# Designing a nanobody against a putative ovule protein from Solanum

A loop tyrosine, flanked by a tryptophan and a glycine, is the landmark of this site on a putative ovule protein from Solanum. The binder is a nanobody, numbered sequentially rather than by an antibody scheme.

Target sequence: MVPKILSILQSFTLLYLFTATFASTEEANALLKWKATFKNQNNSLLASWTPSSNACRDWYGVICFNGRVNTLNITNSSVIGTLYDFPFSSLPFLKYLDLSMNNFSGTIPPEIGNLTNLVHLQLFNNKISGTIPPQIGH

Starting nanobody: QVQLQESGGGLVQPGGSLRLSCAASGSISDALDVGWYRQPPGKQREWVATIMSSGRILYADSVKGRFAISRDNAKNTVYLQMNDLKPEDTAVYYCNAMSPGGTSWGQGTQVTVSS

The two are predicted to dock like this:
Amino acid sequence: MVPKILSILQSFTLLYLFTATFASTEEANALLKWKATFKNQNNSLLASWTPSSNACRDWYGVICFNGRVNTLNITNSSVIGTLYDFPFSSLPFLKYLDLSMNNFSGTIPPEIGNLTNLVHLQLFNNKISGTIPPQIGH
Amino acid sequence: QVQLQESGGGLVQPGGSLRLSCAASGSISDALDVGWYRQPPGKQREWVATIMSSGRILYADSVKGRFAISRDNAKNTVYLQMNDLKPEDTAVYYCNAMSPGGTSWGQGTQVTVSS
Repeated sequence: MVPKILSILQSFTLLYLFTATFASTEEANALLKWKATFKNQNNSLLASWTPSSNACRDWYGVICFNGRVNTLNITNSSVIGTLYDFPFSSLPFLKYLDLSMNNFSGTIPPEIGNLTNLVHLQLFNNKISGTIPPQIGH
Repeated sequence: QVQLQESGGGLVQPGGSLRLSCAASGSISDALDVGWYRQPPGKQREWVATIMSSGRILYADSVKGRFAISRDNAKNTVYLQMNDLKPEDTAVYYCNAMSPGGTSWGQGTQVTVSS
């Protein structure tokens, strides 16, 4: 009885650690894929975004809550890019997104509606065009 | 909600020094990232330096080795020590504080480097 109960508790602990680690790695990798699409790869501010560093601790503009990305704020960071490859489905806990005062261009994809926890969005002073998708209200 | 006020700007000769202060009216705890930005005359606002909640410090290439950012939590204040000032450092300097609830900006302080 006791050895089996202890083994079950150890398995739950290992599964919890695995899922927490995997989720953090998934969010970091998704942001790195998005960064890789930027035209200016020598941005010294976003140089902190590396595979070898901890996104929640070491990445400029990234603030986490319970190990998940809660805030992404890279306002005024001289970024040249688009939102087409933004990882809308990979950041389910994102509440605060500020991309203002950069050189983002293109349109806002309807996938922005996948950010169901989003409560703050700032996109001003960019080169974004087109209509605001109705999916933003979700 | 954090309100920020910059101070310490002024007129200085090239090669001189100034220390800017960013004072907060609310908790400016270790959980906040605080940054300095500047807007040169006729140009867009640009990033200068950041002190992250983790204690990690980042600098723009143009100021590395000349500027130093620090945080004093007891005084709810972040400092920017600016040494070896150059005419191209002339700008309005702003601080900001980044928290999960959003970004707070100060009103700005003018720095003028002129002979």

All structures here are predicted, and every binding outcome is inferred from them without measurement.

The landmark, target Tyr60, initially accepts or donates a hydrogen bond with the binder's framework Tyr37 and rests against Thr50, Met52 and Leu58 of CDR2. Binder Ser54 and Arg56 bond to the backbone of target Arg57 and Asp58, respectively, while framework Trp47 meets target Leu45. CDR3 reaches the target's strands at Ile63, Asn73 and Tyr96.

Each trial mutates the incumbent, the best binder so far, and is compared with it.

## Trial 1: T103N

With T103N in CDR3, predicted affinity falls. Thr103 hydrogen-bonds to target Asn73, whereas the asparagine variant cannot be placed reliably. Both side chains are polar, so threonine's shorter reach and branched shape may be what suits this spot.

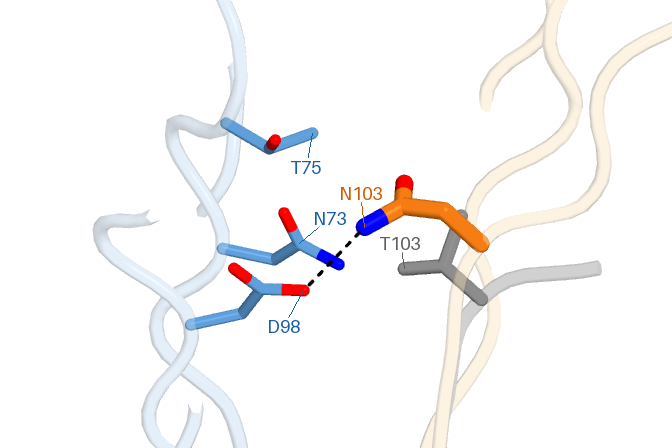
T103N near target Asn73, Thr75 and Asp98, with the old side chain gray, the new one orange and target residues blue. Dashes in these pictures mark polar contacts in a single prediction; some don't hold up in repeat predictions, and the text doesn't count them.

## Trial 2: S53R

S53R in CDR2 is predicted to strengthen binding. Serine makes no lasting contact, but arginine hydrogen-bonds to the backbone of target Cys56 and Val62 and lies against Ile63. Its long chain probably carries hydrogen-bond donors to carbonyls beyond serine's reach. This variant becomes the incumbent.

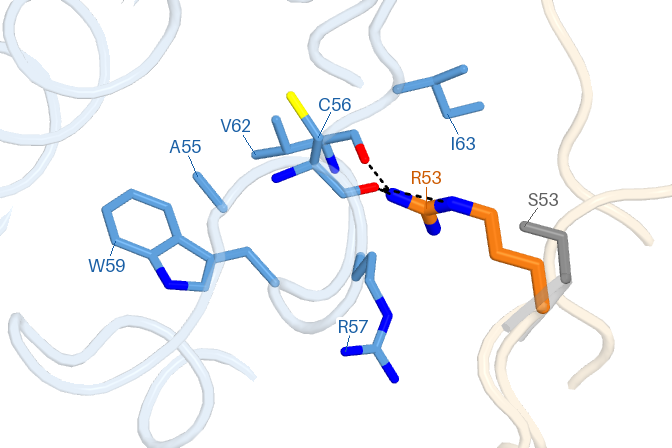
S53R with target Ala55, Cys56, Arg57, Trp59, Val62 and Ile63.

## Trial 3: M52V/S54N/S99R/G102S

M52V/S54N/S99R/G102S comes out far behind in the prediction. In the incumbent, Met52 covers target Asp58, Trp59 and Tyr60, Ser54 bonds to the Arg57 backbone, and Ser99 and Gly102 only graze the strands. The variant has no dependable pose. Valine may be too short to replace methionine, but any of the mutations could contribute.

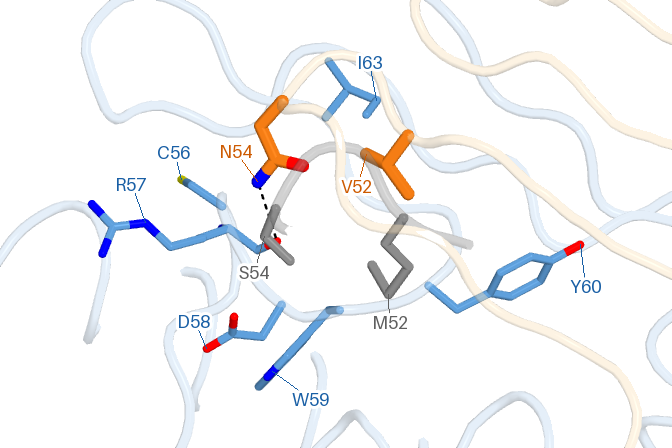
M52V and S54N beside target Cys56 through Tyr60 and Ile63.

## Trial 4: M52N/R53Q/G102L

M52N/R53Q/G102L gives a much poorer predicted binder, with no convincing placement. Asparagine puts a polar amide where Met52 meets the target's aromatic rings, glutamine lacks the reach and charge of Arg53, and leucine adds bulk near target Asn73. These plausible costs cannot be separated.

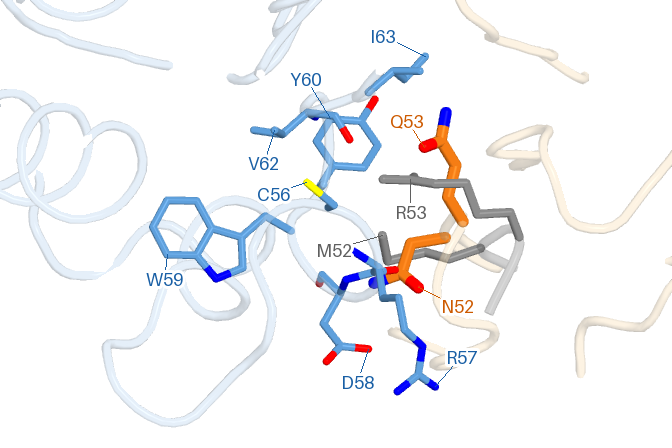
R53Q and M52N, laid onto the earlier design's pose, near target Cys56 through Tyr60, Val62 and Ile63.

## Trial 5: G101D

G101D in CDR3 is inferior by the score. Gly101 brushes target Thr71 and Tyr96. Asp101 bonds to Tyr96 through its backbone, but binder Met98 loses contact with target Gly61. The new bond makes no use of the carboxylate, and replacing a flexible glycine may unsettle the loop.

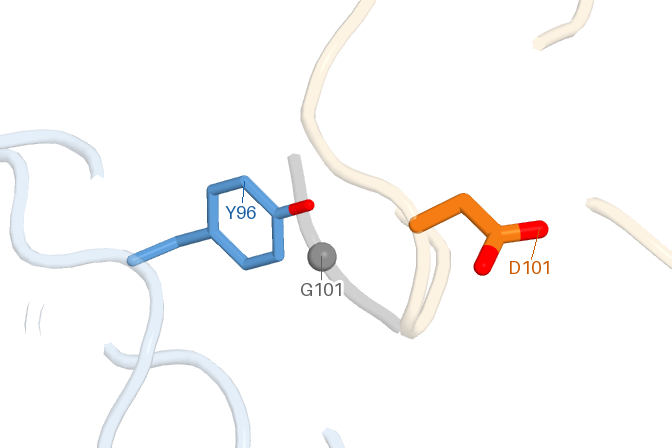
G101D beside target Tyr96, with the old binder laid onto the new pose.

## Trial 6: L32Y/M52L/I57L

L32Y/M52L/I57L leaves predicted affinity about level. Binder positions 32 and 57 have no steady contact before or after. Leu52 keeps target Asp58 and Tyr60 but gives up Trp59. Meanwhile binder Ser54 gains a hydrogen bond to target Asp58 as binder Arg56 loses its own, perhaps an even trade. The incumbent stays.

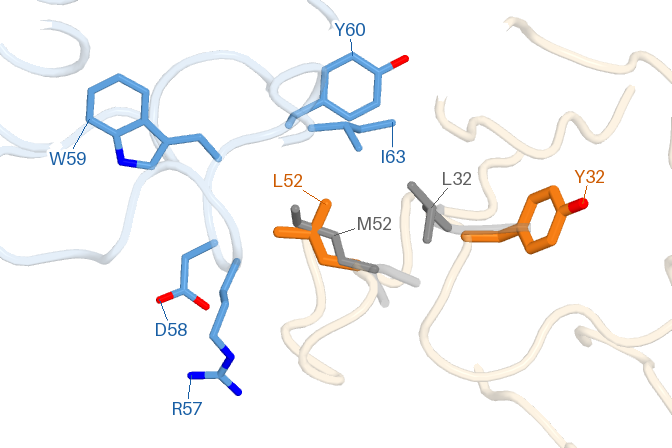
M52L and L32Y with target Arg57 through Tyr60 and Ile63.

## Trial 7: D33F

D33F in CDR1 ties with the incumbent in the prediction. Aspartate skims target Gly61, while phenylalanine spreads across Trp59 through Ile63. However, binder Arg53 and Ser54 lose their hydrogen bonds to the target backbone. The added nonpolar contact seems to be offset by these losses, and the mutation is not retained here.

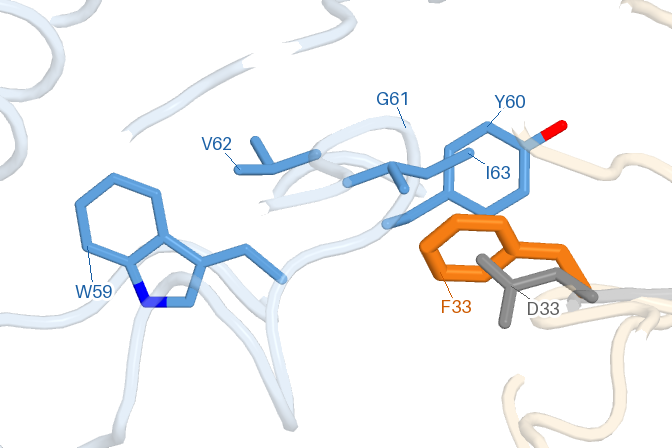
D33F with target Trp59, Tyr60, Gly61, Val62 and Ile63.

## Trial 8: R53H/P100G/G101S

R53H/P100G/G101S is predicted to weaken binding. His53 keeps the bond to the target Cys56 backbone but loses Val62 and Ile63. Where Pro100 rests on target Ile63, glycine makes only glancing contacts, and Ser101 stays marginal near Tyr96. Shorter side chains in both CDR2 and CDR3 may leave Ile63 poorly covered.

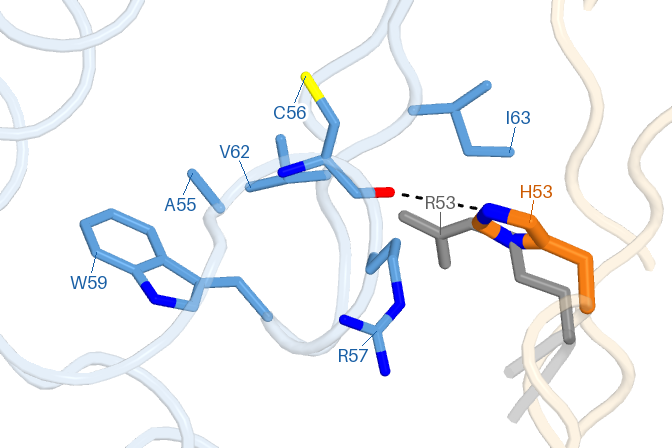
R53H with target Ala55, Cys56, Arg57, Trp59, Val62 and Ile63.

## Trial 9: L32A/D33P/R56L

L32A/D33P/R56L comes out behind in the prediction, and its pose is uncertain. Binder Leu32 and Asp33 make little contact, but Arg56 lies along target Ser48 and bonds to the Asp58 backbone, which a leucine side chain cannot do. Proline might also distort CDR1.

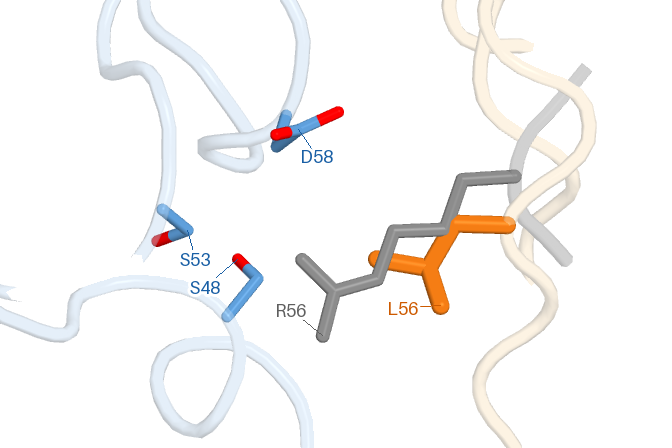
R56L near target Ser48, Ser53 and Asp58.

## Trial 10: S54D

Predicted affinity falls sharply with S54D in CDR2. Ser54 touches target Arg57 and bonds to its backbone, while the aspartate variant finds no reliable pose. A nearby arginine might seem to invite an acid, but target Asp58 is also close. Charge repulsion or a poor fit against the backbone could explain the loss.

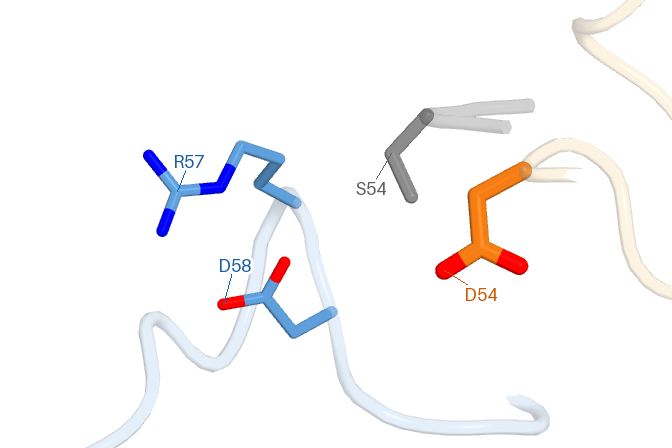
S54D beside target Arg57 and Asp58.

## Trial 11: A31D/L32Y/S99A/T103D

A31D/L32Y/S99A/T103D is far inferior by the score and yields no trustworthy complex. Among the replaced residues, only Thr103 has a firm contact, its hydrogen bond to target Asn73. That makes T103D a suspect, in keeping with trial 1, although it is not isolated.

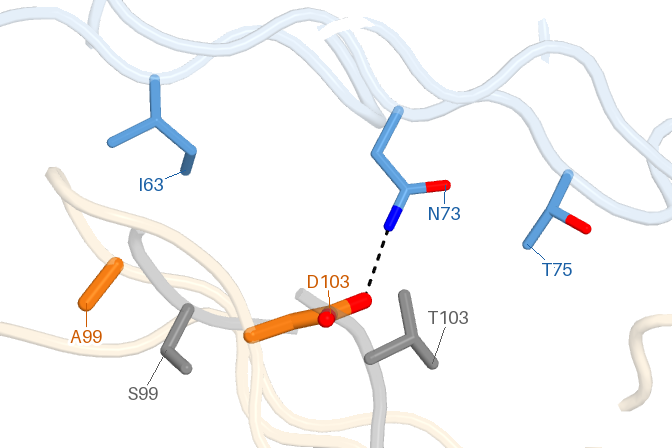
T103D and S99A near target Ile63, Asn73 and Thr75.

## Trial 12: R53W/R56K/M98K/S99Y

R53W/R56K/M98K/S99Y is predicted to weaken binding greatly. Both CDR2 arginines that bond to the target backbone are replaced. Lysine also brings a charge where Met98 lies against target Tyr60, Gly61 and Asn73, and tyrosine adds bulk near Ile63. With no credible pose, the cause remains open.

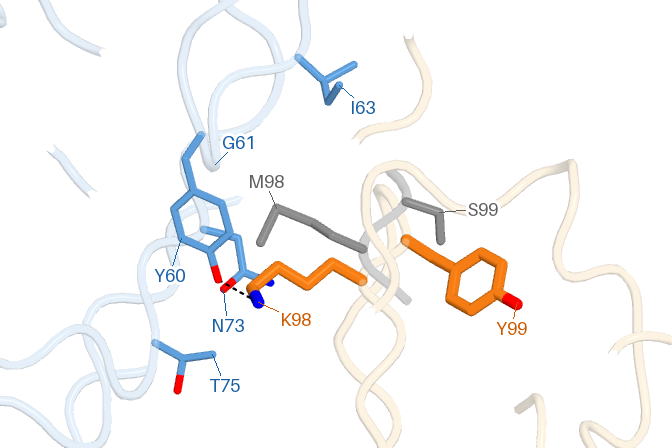
M98K and S99Y near target Tyr60, Gly61, Ile63, Asn73 and Thr75.

## Trial 13: S99D/G101L/G102D/T103W

With S99D/G101L/G102D/T103W, predicted affinity falls steeply. This CDR3 rewrite removes both glycines and the threonine that bonds to target Asn73, and the binding mode is left unresolved. Bulky and acidic side chains may fit poorly where small ones lie close to the target's strands.

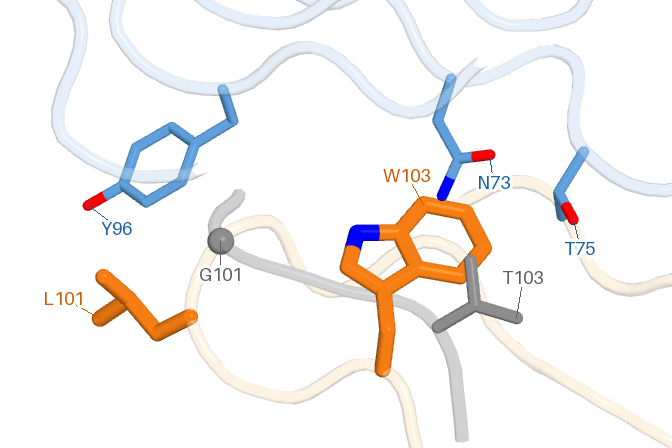
T103W and G101L near target Asn73, Thr75 and Tyr96.

## Trial 14: R53L

R53L makes a poorer predicted binder. Arginine's contacts with target Cys56, Val62 and Ile63 vanish, leucine forms no lasting replacement, and binder Met98 loses target Gly61. Together with trial 2, this suggests that the position benefits from length and hydrogen-bond donors more than from hydrophobicity.

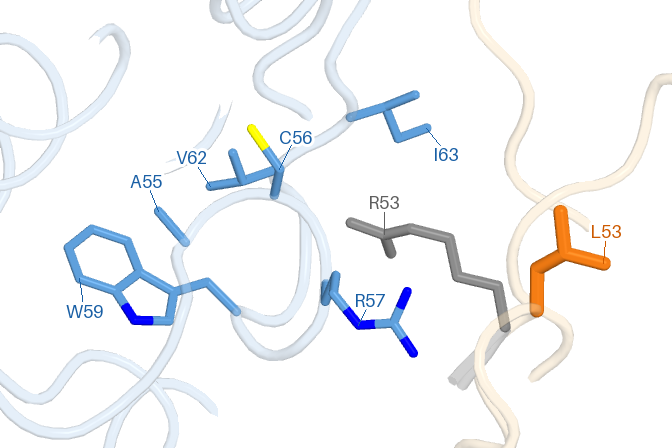
R53L with target Ala55, Cys56, Arg57, Trp59, Val62 and Ile63.

## Trial 15: S54D/R56K/G101L

S54D/R56K/G101L lands far behind in the prediction, without a settled pose. It replaces the serine and arginine that bond to the backbone of target Arg57 and Asp58, and adds bulk near Tyr96. S54D alone causes a large drop, so this trial says little about its companions.

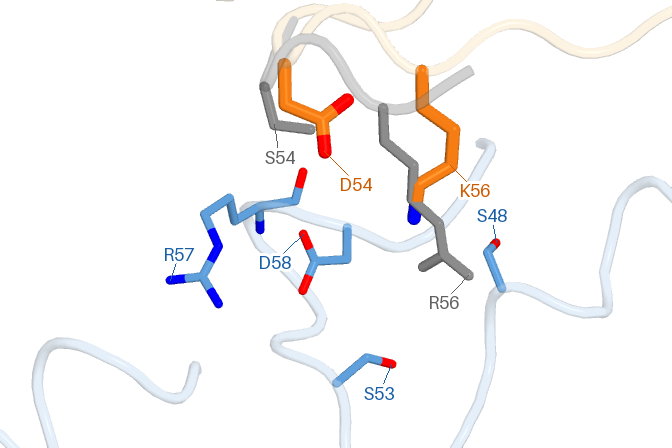
S54D and R56K near target Ser48, Ser53, Arg57 and Asp58.

## Trial 16: D33F/M98L/G102S

D33F/M98L/G102S is superior by the score and becomes the incumbent. Phe33 covers target Tyr60 through Ile63, where aspartate only skims Gly61. Leu98 keeps target Asn73 but releases Tyr60 and Gly61, and Ser102, like glycine, only grazes Asn73. Binder Tyr37 gains a bond to the target Asn76 backbone, while Arg53 loses its backbone bonds and Met52 loses target Trp59.

Since D33F alone is neutral, the gain appears to need at least one CDR3 mutation. Perhaps leucine leaves room for the ring near Gly61.

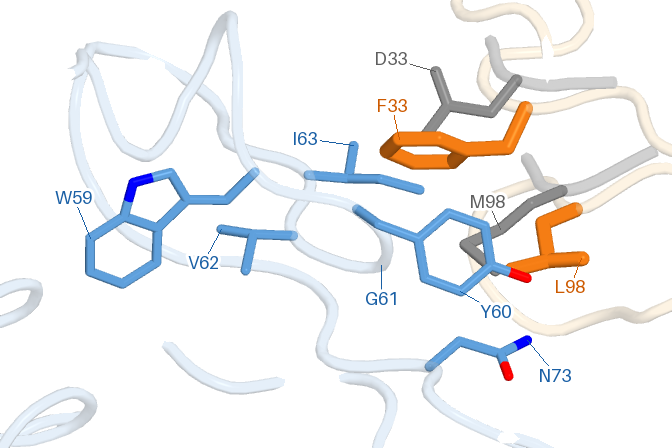
M98L and D33F with target Trp59 through Ile63 and Asn73.

## Trial 17: S29N/L32Y/M52L/P100A

Predicted affinity rises with S29N/L32Y/M52L/P100A, and the whole set is carried forward. Position 29 stays out of contact, Tyr32 loses leucine's touch on target Ile63, and Leu52 holds Asp58 and Tyr60 as methionine does. Ala100 keeps Ile63 but drops Tyr96.

These direct contacts do not explain the gain. It may come from CDR2 settling back, as Arg53 regains target Ile63 and the Cys56 backbone, and Ser54 forms a backbone-to-backbone bond with target Arg57.

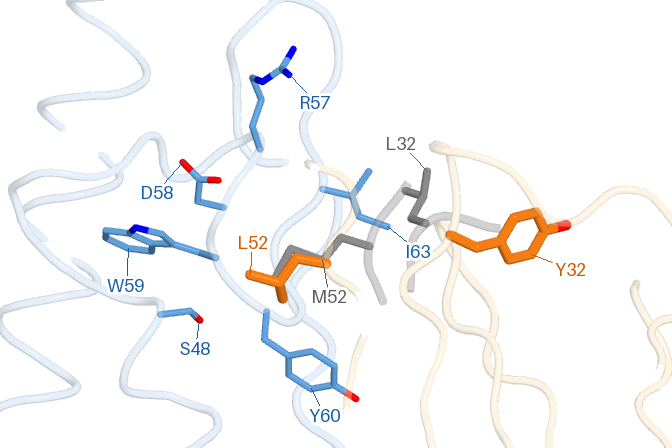
M52L and L32Y with target Ser48, Arg57 through Tyr60 and Ile63.

## Trial 18: V34L/L52F/S99A

V34L/L52F/S99A comes out ahead in the prediction and takes over as incumbent. Phe52 adds target Trp59 to leucine's contacts with Asp58 and Tyr60. Position 34 remains off the interface, and Ala99, like serine, only brushes target Ile63.

Elsewhere, binder Tyr32 reaches Ile63, Leu98 reaches Tyr60, and Arg56 bonds to the Asp58 backbone. Arg53 loses target Cys56 and Ile63, and Tyr37 loses its bond to Asn76. A broad ring against the target's aromatics is a plausible benefit, though L52F is not tested alone.

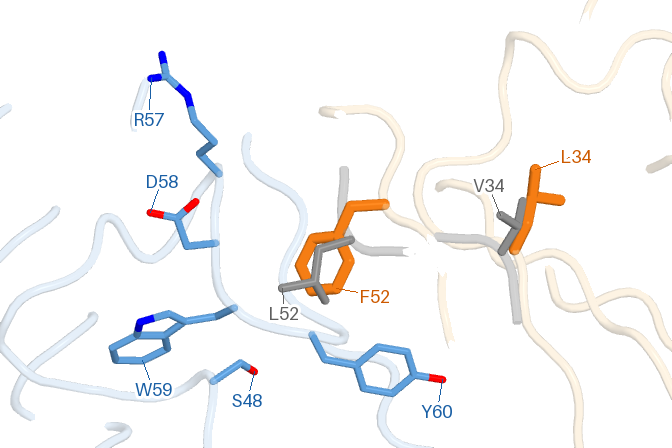
L52F and V34L with target Ser48 and Arg57 through Tyr60.

## The resulting design

The best design overall carries S29N/L32Y/D33F/V34L/M52F/S53R/M98L/S99A/P100A/G102S. It is a far better predicted binder than the starting nanobody, and its interface is modelled with confidence.

Final nanobody: QVQLQESGGGLVQPGGSLRLSCAASGSINDAYFLGWYRQPPGKQREWVATIFRSGRILYADSVKGRFAISRDNAKNTVYLQMNDLKPEDTAVYYCNALAAGSTSWGQGTQVTVSS

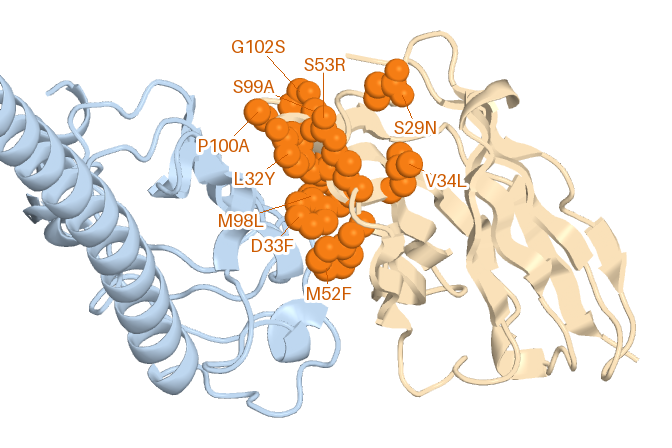
The final complex, with the target pale blue, the binder pale orange and side chains that differ from the start as orange spheres.

## What this target wants from a binder

The predictions favor surrounding target Tyr60 with nonpolar surface. Binder Phe33 and Phe52 cover it and neighboring Trp59, Thr50 and Leu98 add contact, and Tyr37 supplies a hydrogen bond. Binder Tyr32 and Phe33 cover target Ile63, while Trp47 rests on target Ser44 and Leu45. The phenylalanines and Leu98 improve the score only as parts of combinations.

Around this core, the predictions favor particular polar side chains: Arg56 against the target Asp58 backbone, Thr103 against Asn73, and a small, neutral serine at binder position 54. Arginine at 53 beats serine and leucine when tested alone, although its contacts do not persist in the final model.

The clearest things to avoid are aspartate at binder positions 54 and 101, asparagine at 103 and leucine at 53. On weaker evidence from combined mutations, the predictions also disfavor short or polar side chains at 52 and bulky or charged ones across 99 to 103.